# Editing a minibinder against a PTS glucitol/sorbitol transporter subunit

The target is PTS glucitol/sorbitol transporter subunit IIA from an unclassified Ligilactobacillus.

Target sequence: MKAVVKEIGSDALQQGDPFLVLFEEDAAPMLRQVAVLQQFIDRTPVTLQAGKQIMIGDQEYTITFIGPVANENLITIGHTVLVFDDVPAEPRHNGIYLTPKRIPRIEPGMTITYGEE

Starting binder: GRKVSREGLFLLLRKFEMQFEVIYLKPGKEISKEAKSKFEKKVDYLYKYIEENNLSKEEARKKLDEELEEIAKSL

Predicted starting complex, target first:
Amino acid sequence: MKAVVKEIGSDALQQGDPFLVLFEEDAAPMLRQVAVLQQFIDRTPVTLQAGKQIMIGDQEYTITFIGPVANENLITIGHTVLVFDDVPAEPRHNGIYLTPKRIPRIEPGMTITYGEE
Amino acid sequence: GRKVSREGLFLLLRKFEMQFEVIYLKPGKEISKEAKSKFEKKVDYLYKYIEENNLSKEEARKKLDEELEEIAKSL
Repeated sequence: MKAVVKEIGSDALQQGDPFLVLFEEDAAPMLRQVAVLQQFIDRTPVTLQAGKQIMIGDQEYTITFIGPVANENLITIGHTVLVFDDVPAEPRHNGIYLTPKRIPRIEPGMTITYGEE
Repeated sequence: GRKVSREGLFLLLRKFEMQFEVIYLKPGKEISKEAKSKFEKKVDYLYKYIEENNLSKEEARKKLDEELEEIAKSL
């Protein structure tokens, strides 16, 4: 699965937030300001799991934990929460936890590749 | 427009639920037991409303967007 970043809400990467919220371009208008809007250019289904990778542009991340509904939400409604932090005792059910803990640089026109190629 | 399919409506409602959770996530708030119960009742109502009024996918999406805004105002 591969998407192109179309829009970045002014509050999508607030200082101190260790996560990005992603929706497709049909997200509710009120949420556009807090999210990254992506458009899929390749919707070939992928099964994400710990050890698989997510690329944001040329920035490589490895999945450390994936919530039980995260694959379904990504595939069916194009929604995910990417968490660039340690996995807590009670992780988010729709979260994808990533290493390194570096907040990505993100710009319109970058690609996001879920699960490598 | 053509009435939204049951499958299409389930996906719209799943997106609605995820968007509801984001309203709490960004300000770092927990969803209280009361807020979750009220939201579940709203989802049941909206399912029936959309079906009984034969809404198209676009009409259903607009209705859900409006309801999300009302929820956010009540925080």

All structures and outcomes here come from computation, and none from experiment.

## Step 1: E21->R and D65->E

Binder E21 only grazes target N94, while binder D65 rests against target A28 and P29. With both edited, predicted binding is far weaker. R21 finds no lasting partner, and E65 keeps only A28. Binder L11 also loses target I77, and binder K26 its salt bridge to target D17, which suggests a disturbance beyond the edited sites.

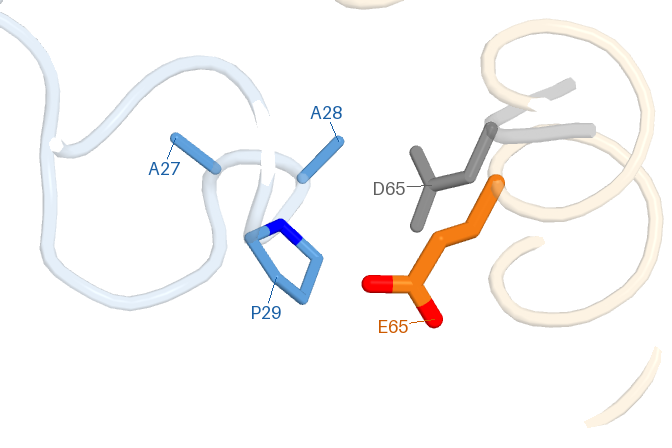
D65->E beside target A27, A28 and P29, with the old side chain gray, the new one orange and target residues blue. Here and below, any dashes link polar atoms that lie close in one sampled model; only those that persist from model to model count as bonds in the text.

## Step 2: L11->Y and L68->G

In the starting design, binder L11 contacts target I77, and binder L68 lies against target M30 and L31. The pair of edits is predicted to be severely damaging, and the model cannot place the binder reliably. Glycine removes a nonpolar side chain and tends to destabilize helices, while tyrosine adds bulk; either could be responsible.

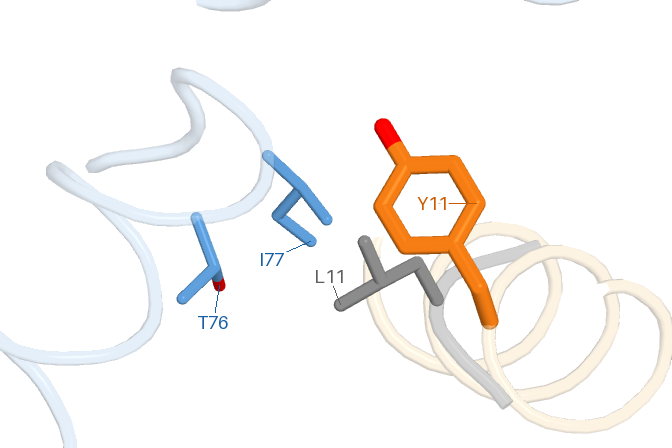
L11->Y near target T76 and I77.

## Step 3: K15->N, Q19->M and E21->H

Binder K15 makes a salt bridge and a backbone hydrogen bond with target D26. Binder Q19 touches target F23 and L31 and hydrogen-bonds to the A28 backbone, while binder E21 is peripheral. The variant is much less likely to bind, by the model, and its placement is uncertain. Methionine cannot reproduce glutamine's hydrogen bond, nor asparagine the salt bridge, so lost polar anchoring may contribute.

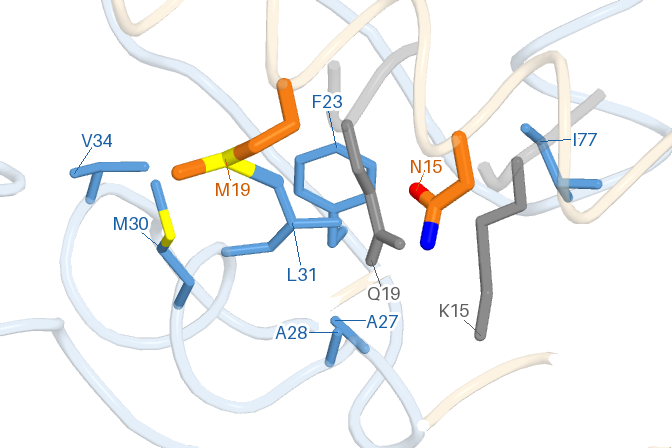
Q19->M and K15->N among target F23, A28, L31 and I77.

## Step 4: V22->D and L68->A

Binder V22 sits on target V21 and F23, and binder L68 on target M30 and L31. This version is expected to be a far weaker binder. No dependable complex emerges. Burying aspartate against nonpolar side chains is probably costly, though the shortened residue 68 may share the blame.

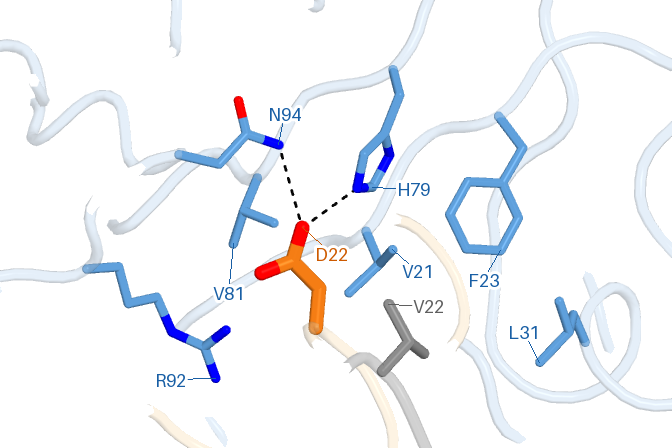
V22->D facing target V21, F23 and L31.

## Step 5: R14->L, Q19->M and E69->N

Binder R14 forms a salt bridge with target E72 and leans on target I77. Binder Q19 bonds to the target's A28 backbone, and binder E69 touches target M30. The result is greatly inferior by the score, with no trustworthy binding geometry. Both variants containing M19 fare badly, hinting that glutamine's amide matters, but neither isolates it.

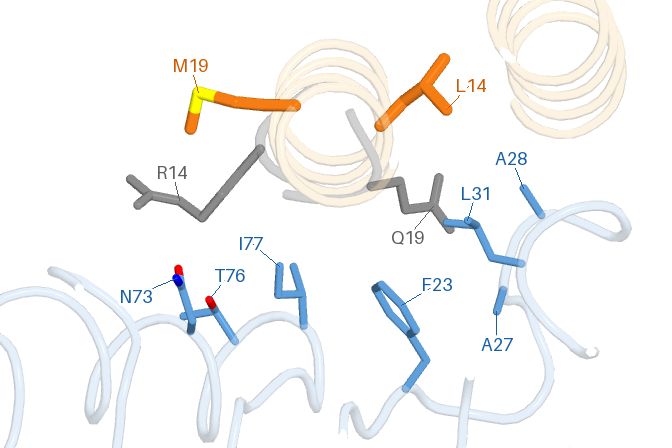
R14->L and Q19->M, overlaid on the earlier pose, near target F23, A28, L31 and I77.

## Step 6: E21->K and R61->F

Binder E21 brushes target N94, and binder R61 lies against target D26. Predicted binding weakens sharply, and the binder's position becomes unclear. An aromatic ring is a poor electrostatic partner for aspartate. Every variant that removes the negative charge at position 21 also does poorly, although always alongside other edits.

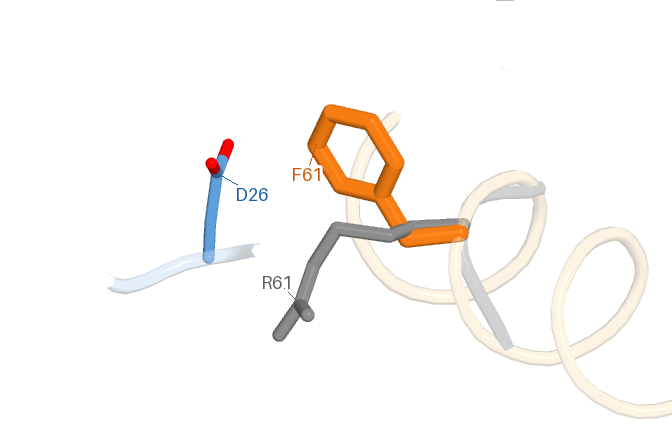
R61->F, overlaid on the earlier pose, beside target D26.

## Step 7: R14->Y and I23->D

Binder R14 contacts target E72 and I77, and binder I23 meets target M30. The model makes this variant far less likely to bind and offers no convincing arrangement. Tyrosine gives up the salt bridge, and aspartate brings charge to a nonpolar contact, so both are plausible causes.

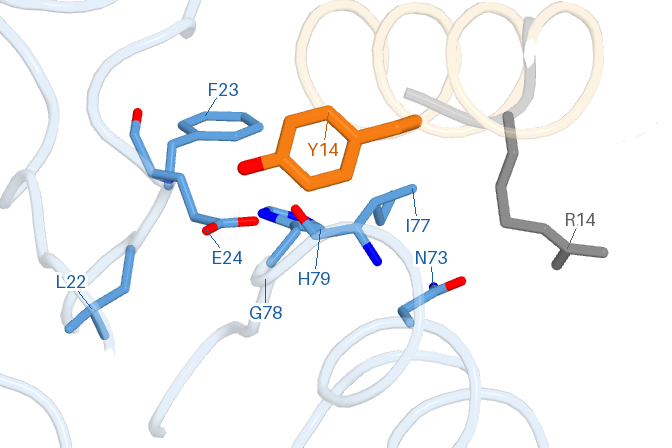
R14->Y, overlaid on the earlier pose, near target N73, I77 and H79.

## Step 8: R14->V and I23->L

The same binder residues change: R14, paired with target E72, and I23, against target M30. A much weaker binder is expected, again without a reliable docking position. Leucine preserves nonpolar character, so suspicion falls more on valine, which is short, cannot hydrogen-bond through its side chain and suits helices less well.

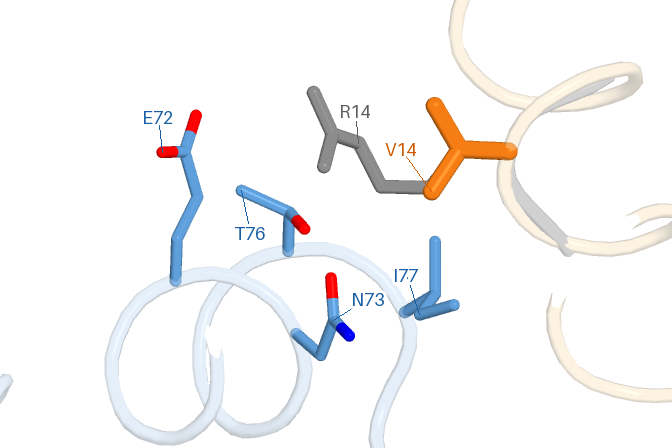
R14->V near target E72, N73, T76 and I77.

## Step 9: F10->D and R61->K

Binder F10 has no persistent target contact, while binder R61 touches target D26. Together the edits are predicted to be advantageous, and this becomes the best design so far. K61 stays against D26 and adds a hydrogen bond to its backbone. D10 remains off the interface, and binder L68 loses its packing with target M30 and L31. The new bond may help, but so may replacing an unused aromatic group.

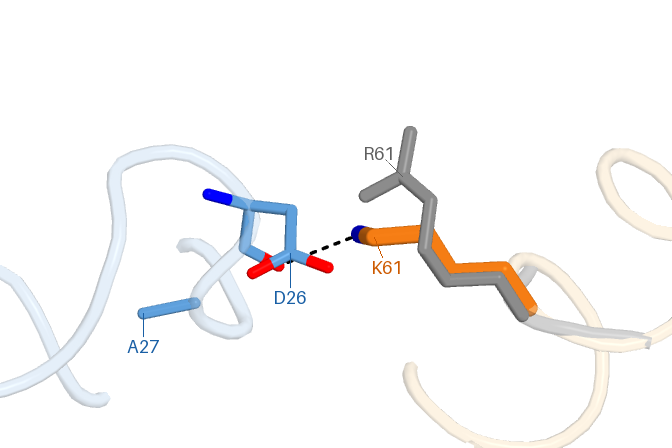
R61->K beside target D26 and A27.

## Step 10: K15->P, L25->F and A72->E

In the new best design so far, binder K15 pairs with target D26 and touches I77. Binder L25 nestles against target F19, V81 and R92, and binder A72 meets target M30. These edits are predicted to be highly damaging, leaving no credible pose. Proline probably disrupts the first helix, which carries most of the interface, and glutamate may also fit poorly against M30.

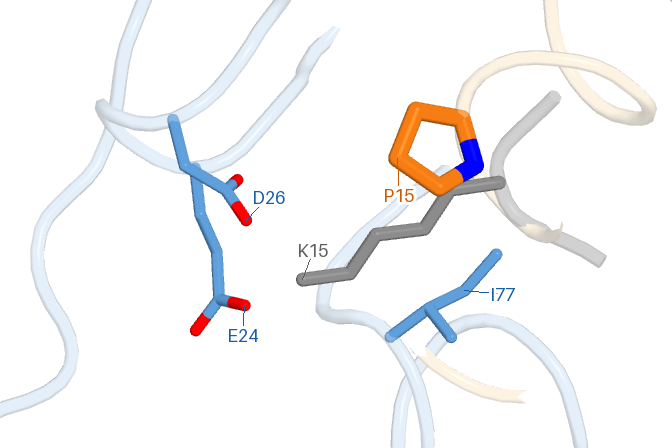
K15->P, overlaid on the earlier pose, near target E24, D26 and I77.

## Step 11: M18->Q, K61->Q and L68->A

Binder M18 contacts target N73, I77 and H79. Binder K61 bonds to the target's D26 backbone, and binder L68 now only skims target A28 and M30. Predicted binding is much weaker, and the complex is poorly defined. Added polarity at 18 or lost charge at 61 could matter. Shrinking L68 has accompanied a large loss each time, perhaps because it also supports the binder's fold.

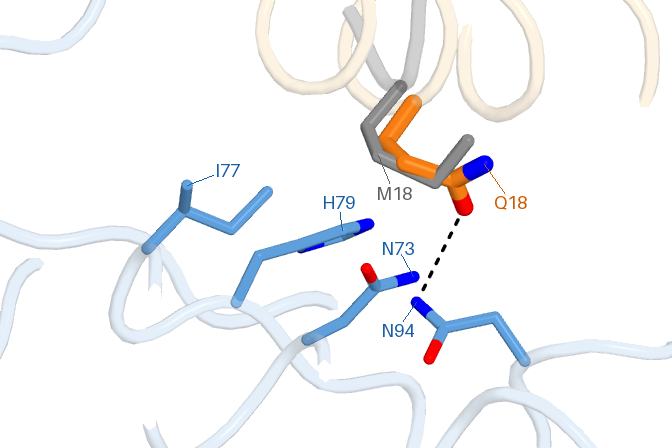
M18->Q among target N73, I77, H79 and N94.

## Step 12: K15->L, S37->E and K38->E

Binder K15 holds its salt bridge to target D26 and touches I77; binder S37 and K38, on the second helix, make no regular target contact. The variant is expected to be a stronger binder, and all three edits are kept. L15 packs against target F23, D26 and I77, while neither glutamate engages the target. Nonpolar packing plausibly outweighs the lost salt bridge, though the glutamates could help indirectly.

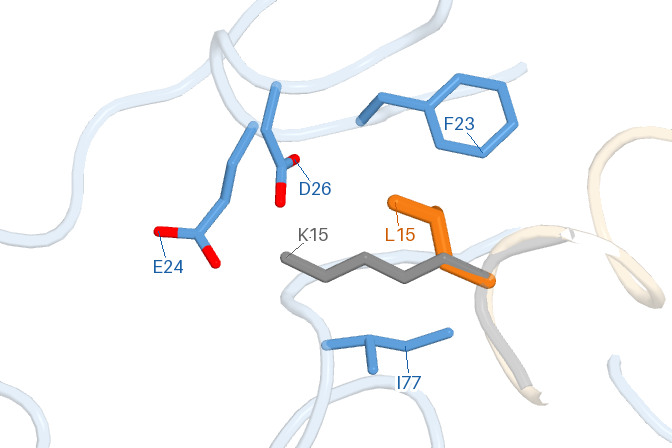
K15->L among target F23, E24, D26 and I77.

## Step 13: M18->A and P27->A

Binder M18 now reaches target N73, H79 and N94, while binder P27 has no stable target partner. This design is more likely to bind, by the model, and becomes the best design so far. A18 touches only H79, A27 stays clear of the target, and binder I23 gains contact with target L31. A smaller residue at 18 may let the helix settle, or removing proline may steady the helix end.

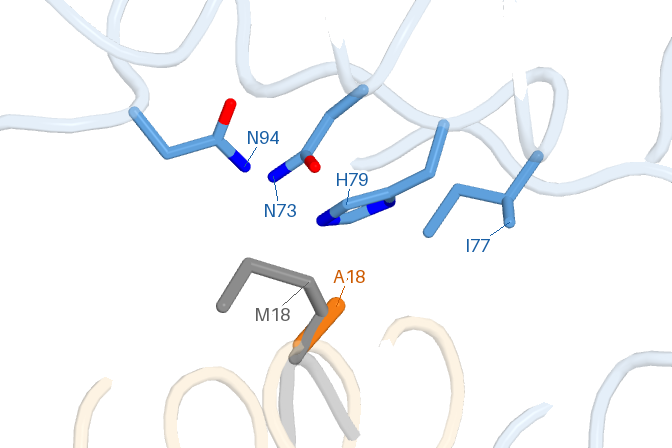
M18->A near target N73, I77, H79 and N94.

## Step 14: R14->Y, L15->M and A18->K

Binder R14 now hydrogen-bonds to target N73 as well as contacting E72 and I77. Binder L15 touches target F23, D26 and I77, and binder A18 touches target H79. The combination is inferior by the score and is not kept. Y14 retains N73 and I77 but loses E72, M15 loses D26, and K18 adds I77. Binder D65 regains target P29. The lost contacts, or a bulky charged residue at 18, may explain the decline.

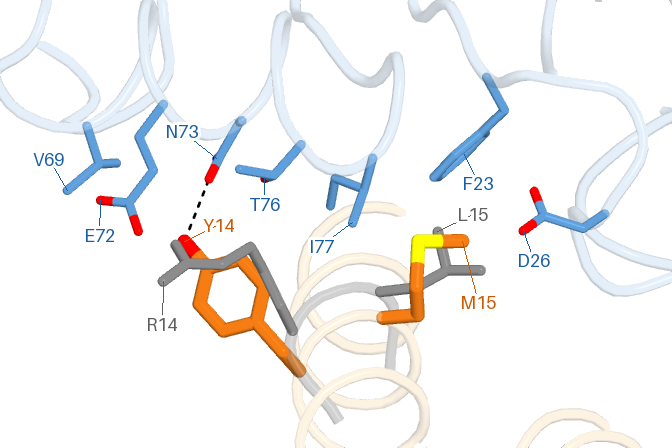
R14->Y and L15->M near target F23, D26, E72, N73 and I77.

## Step 15: L25->F and K61->L

Binder L25 lies against target F19, V81 and R92, and binder K61 bonds to the target's D26 backbone. The edits are predicted to be tolerated, without a clear gain, so the best design so far stands. F25 adds target V21, and L61 touches D26 without the hydrogen bond. Binder K57 gains a salt bridge to D26, while binder K26 loses its bond to the target's D11 backbone. Gains and losses may cancel, and the accommodation of F25 suggests it was not the main problem in step 10.

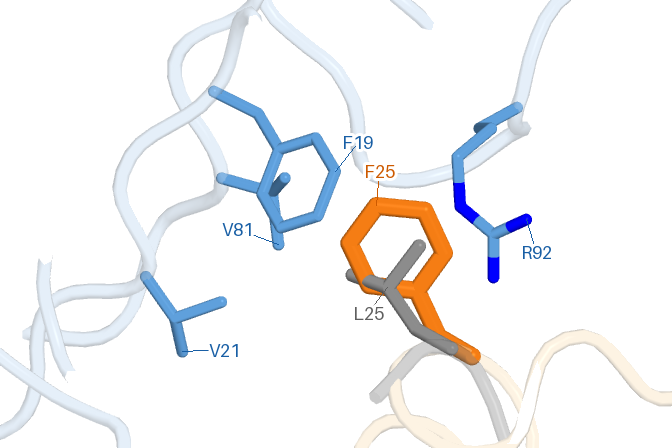
L25->F among target F19, V21, V81 and R92.

## Step 16: R14->Q, I23->L and L55->M

Binder R14 engages target E72, N73 and I77, and binder I23 covers target M30 and L31. Binder L55 lies in a loop with no steady hold on the target. Predicted binding is essentially unchanged, and the edits are not carried forward. Q14 hydrogen-bonds to N73 and T76 and keeps I77, possibly compensating for the salt bridge. L23 keeps only L31, binder L68 regains M30 and L31, and M55 remains unengaged.

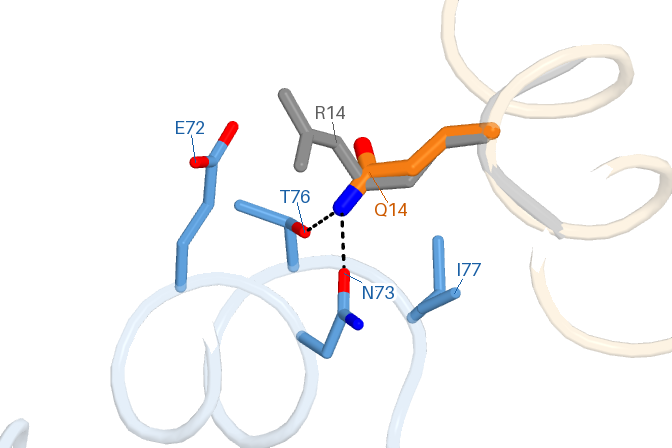
R14->Q among target E72, N73, T76 and I77.

## The resulting design

The best design overall comes from step 13 and carries F10->D, K15->L, M18->A, P27->A, S37->E, K38->E and R61->K. Its predicted binding is far stronger than that of the starting design, and its interface is modelled with confidence.

Final binder: GRKVSREGLDLLLRLFEAQFEVIYLKAGKEISKEAKEEFEKKVDYLYKYIEENNLSKEEAKKKLDEELEEIAKSL

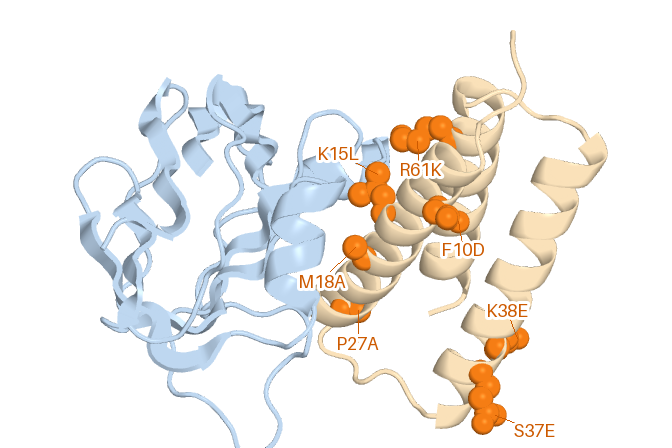
The final complex, with the target pale blue, the binder pale orange and side chains that differ from the start as orange spheres.

## What this target wants

The predictions favor an intact first helix with a nonpolar face: leucine at binder position 15 against target F23 and I77, valine at 22 against V21, F23 and L31, isoleucine or leucine at 23 beside L31, and leucine or phenylalanine at 25 against F19 and V81. Alanine at 18 suits the space beside target H79.

Polar anchors surround that face. The favored designs have arginine or glutamine at binder position 14 reaching target N73, glutamine at 19 bonding to the target's A28 backbone, and lysine at 26 pairing with target D17. On the third helix, lysine at 61 meets target D26, with leucine tolerated, while binder D65, E69 and A72 cover target A28 and M30.

The predictions argue against proline at binder position 15, aspartate at 22 or 23, purely nonpolar residues at 14, methionine at 19, positive charge at 21 and small residues at 68. Since every edit comes with others, these preferences remain inferences from combinations.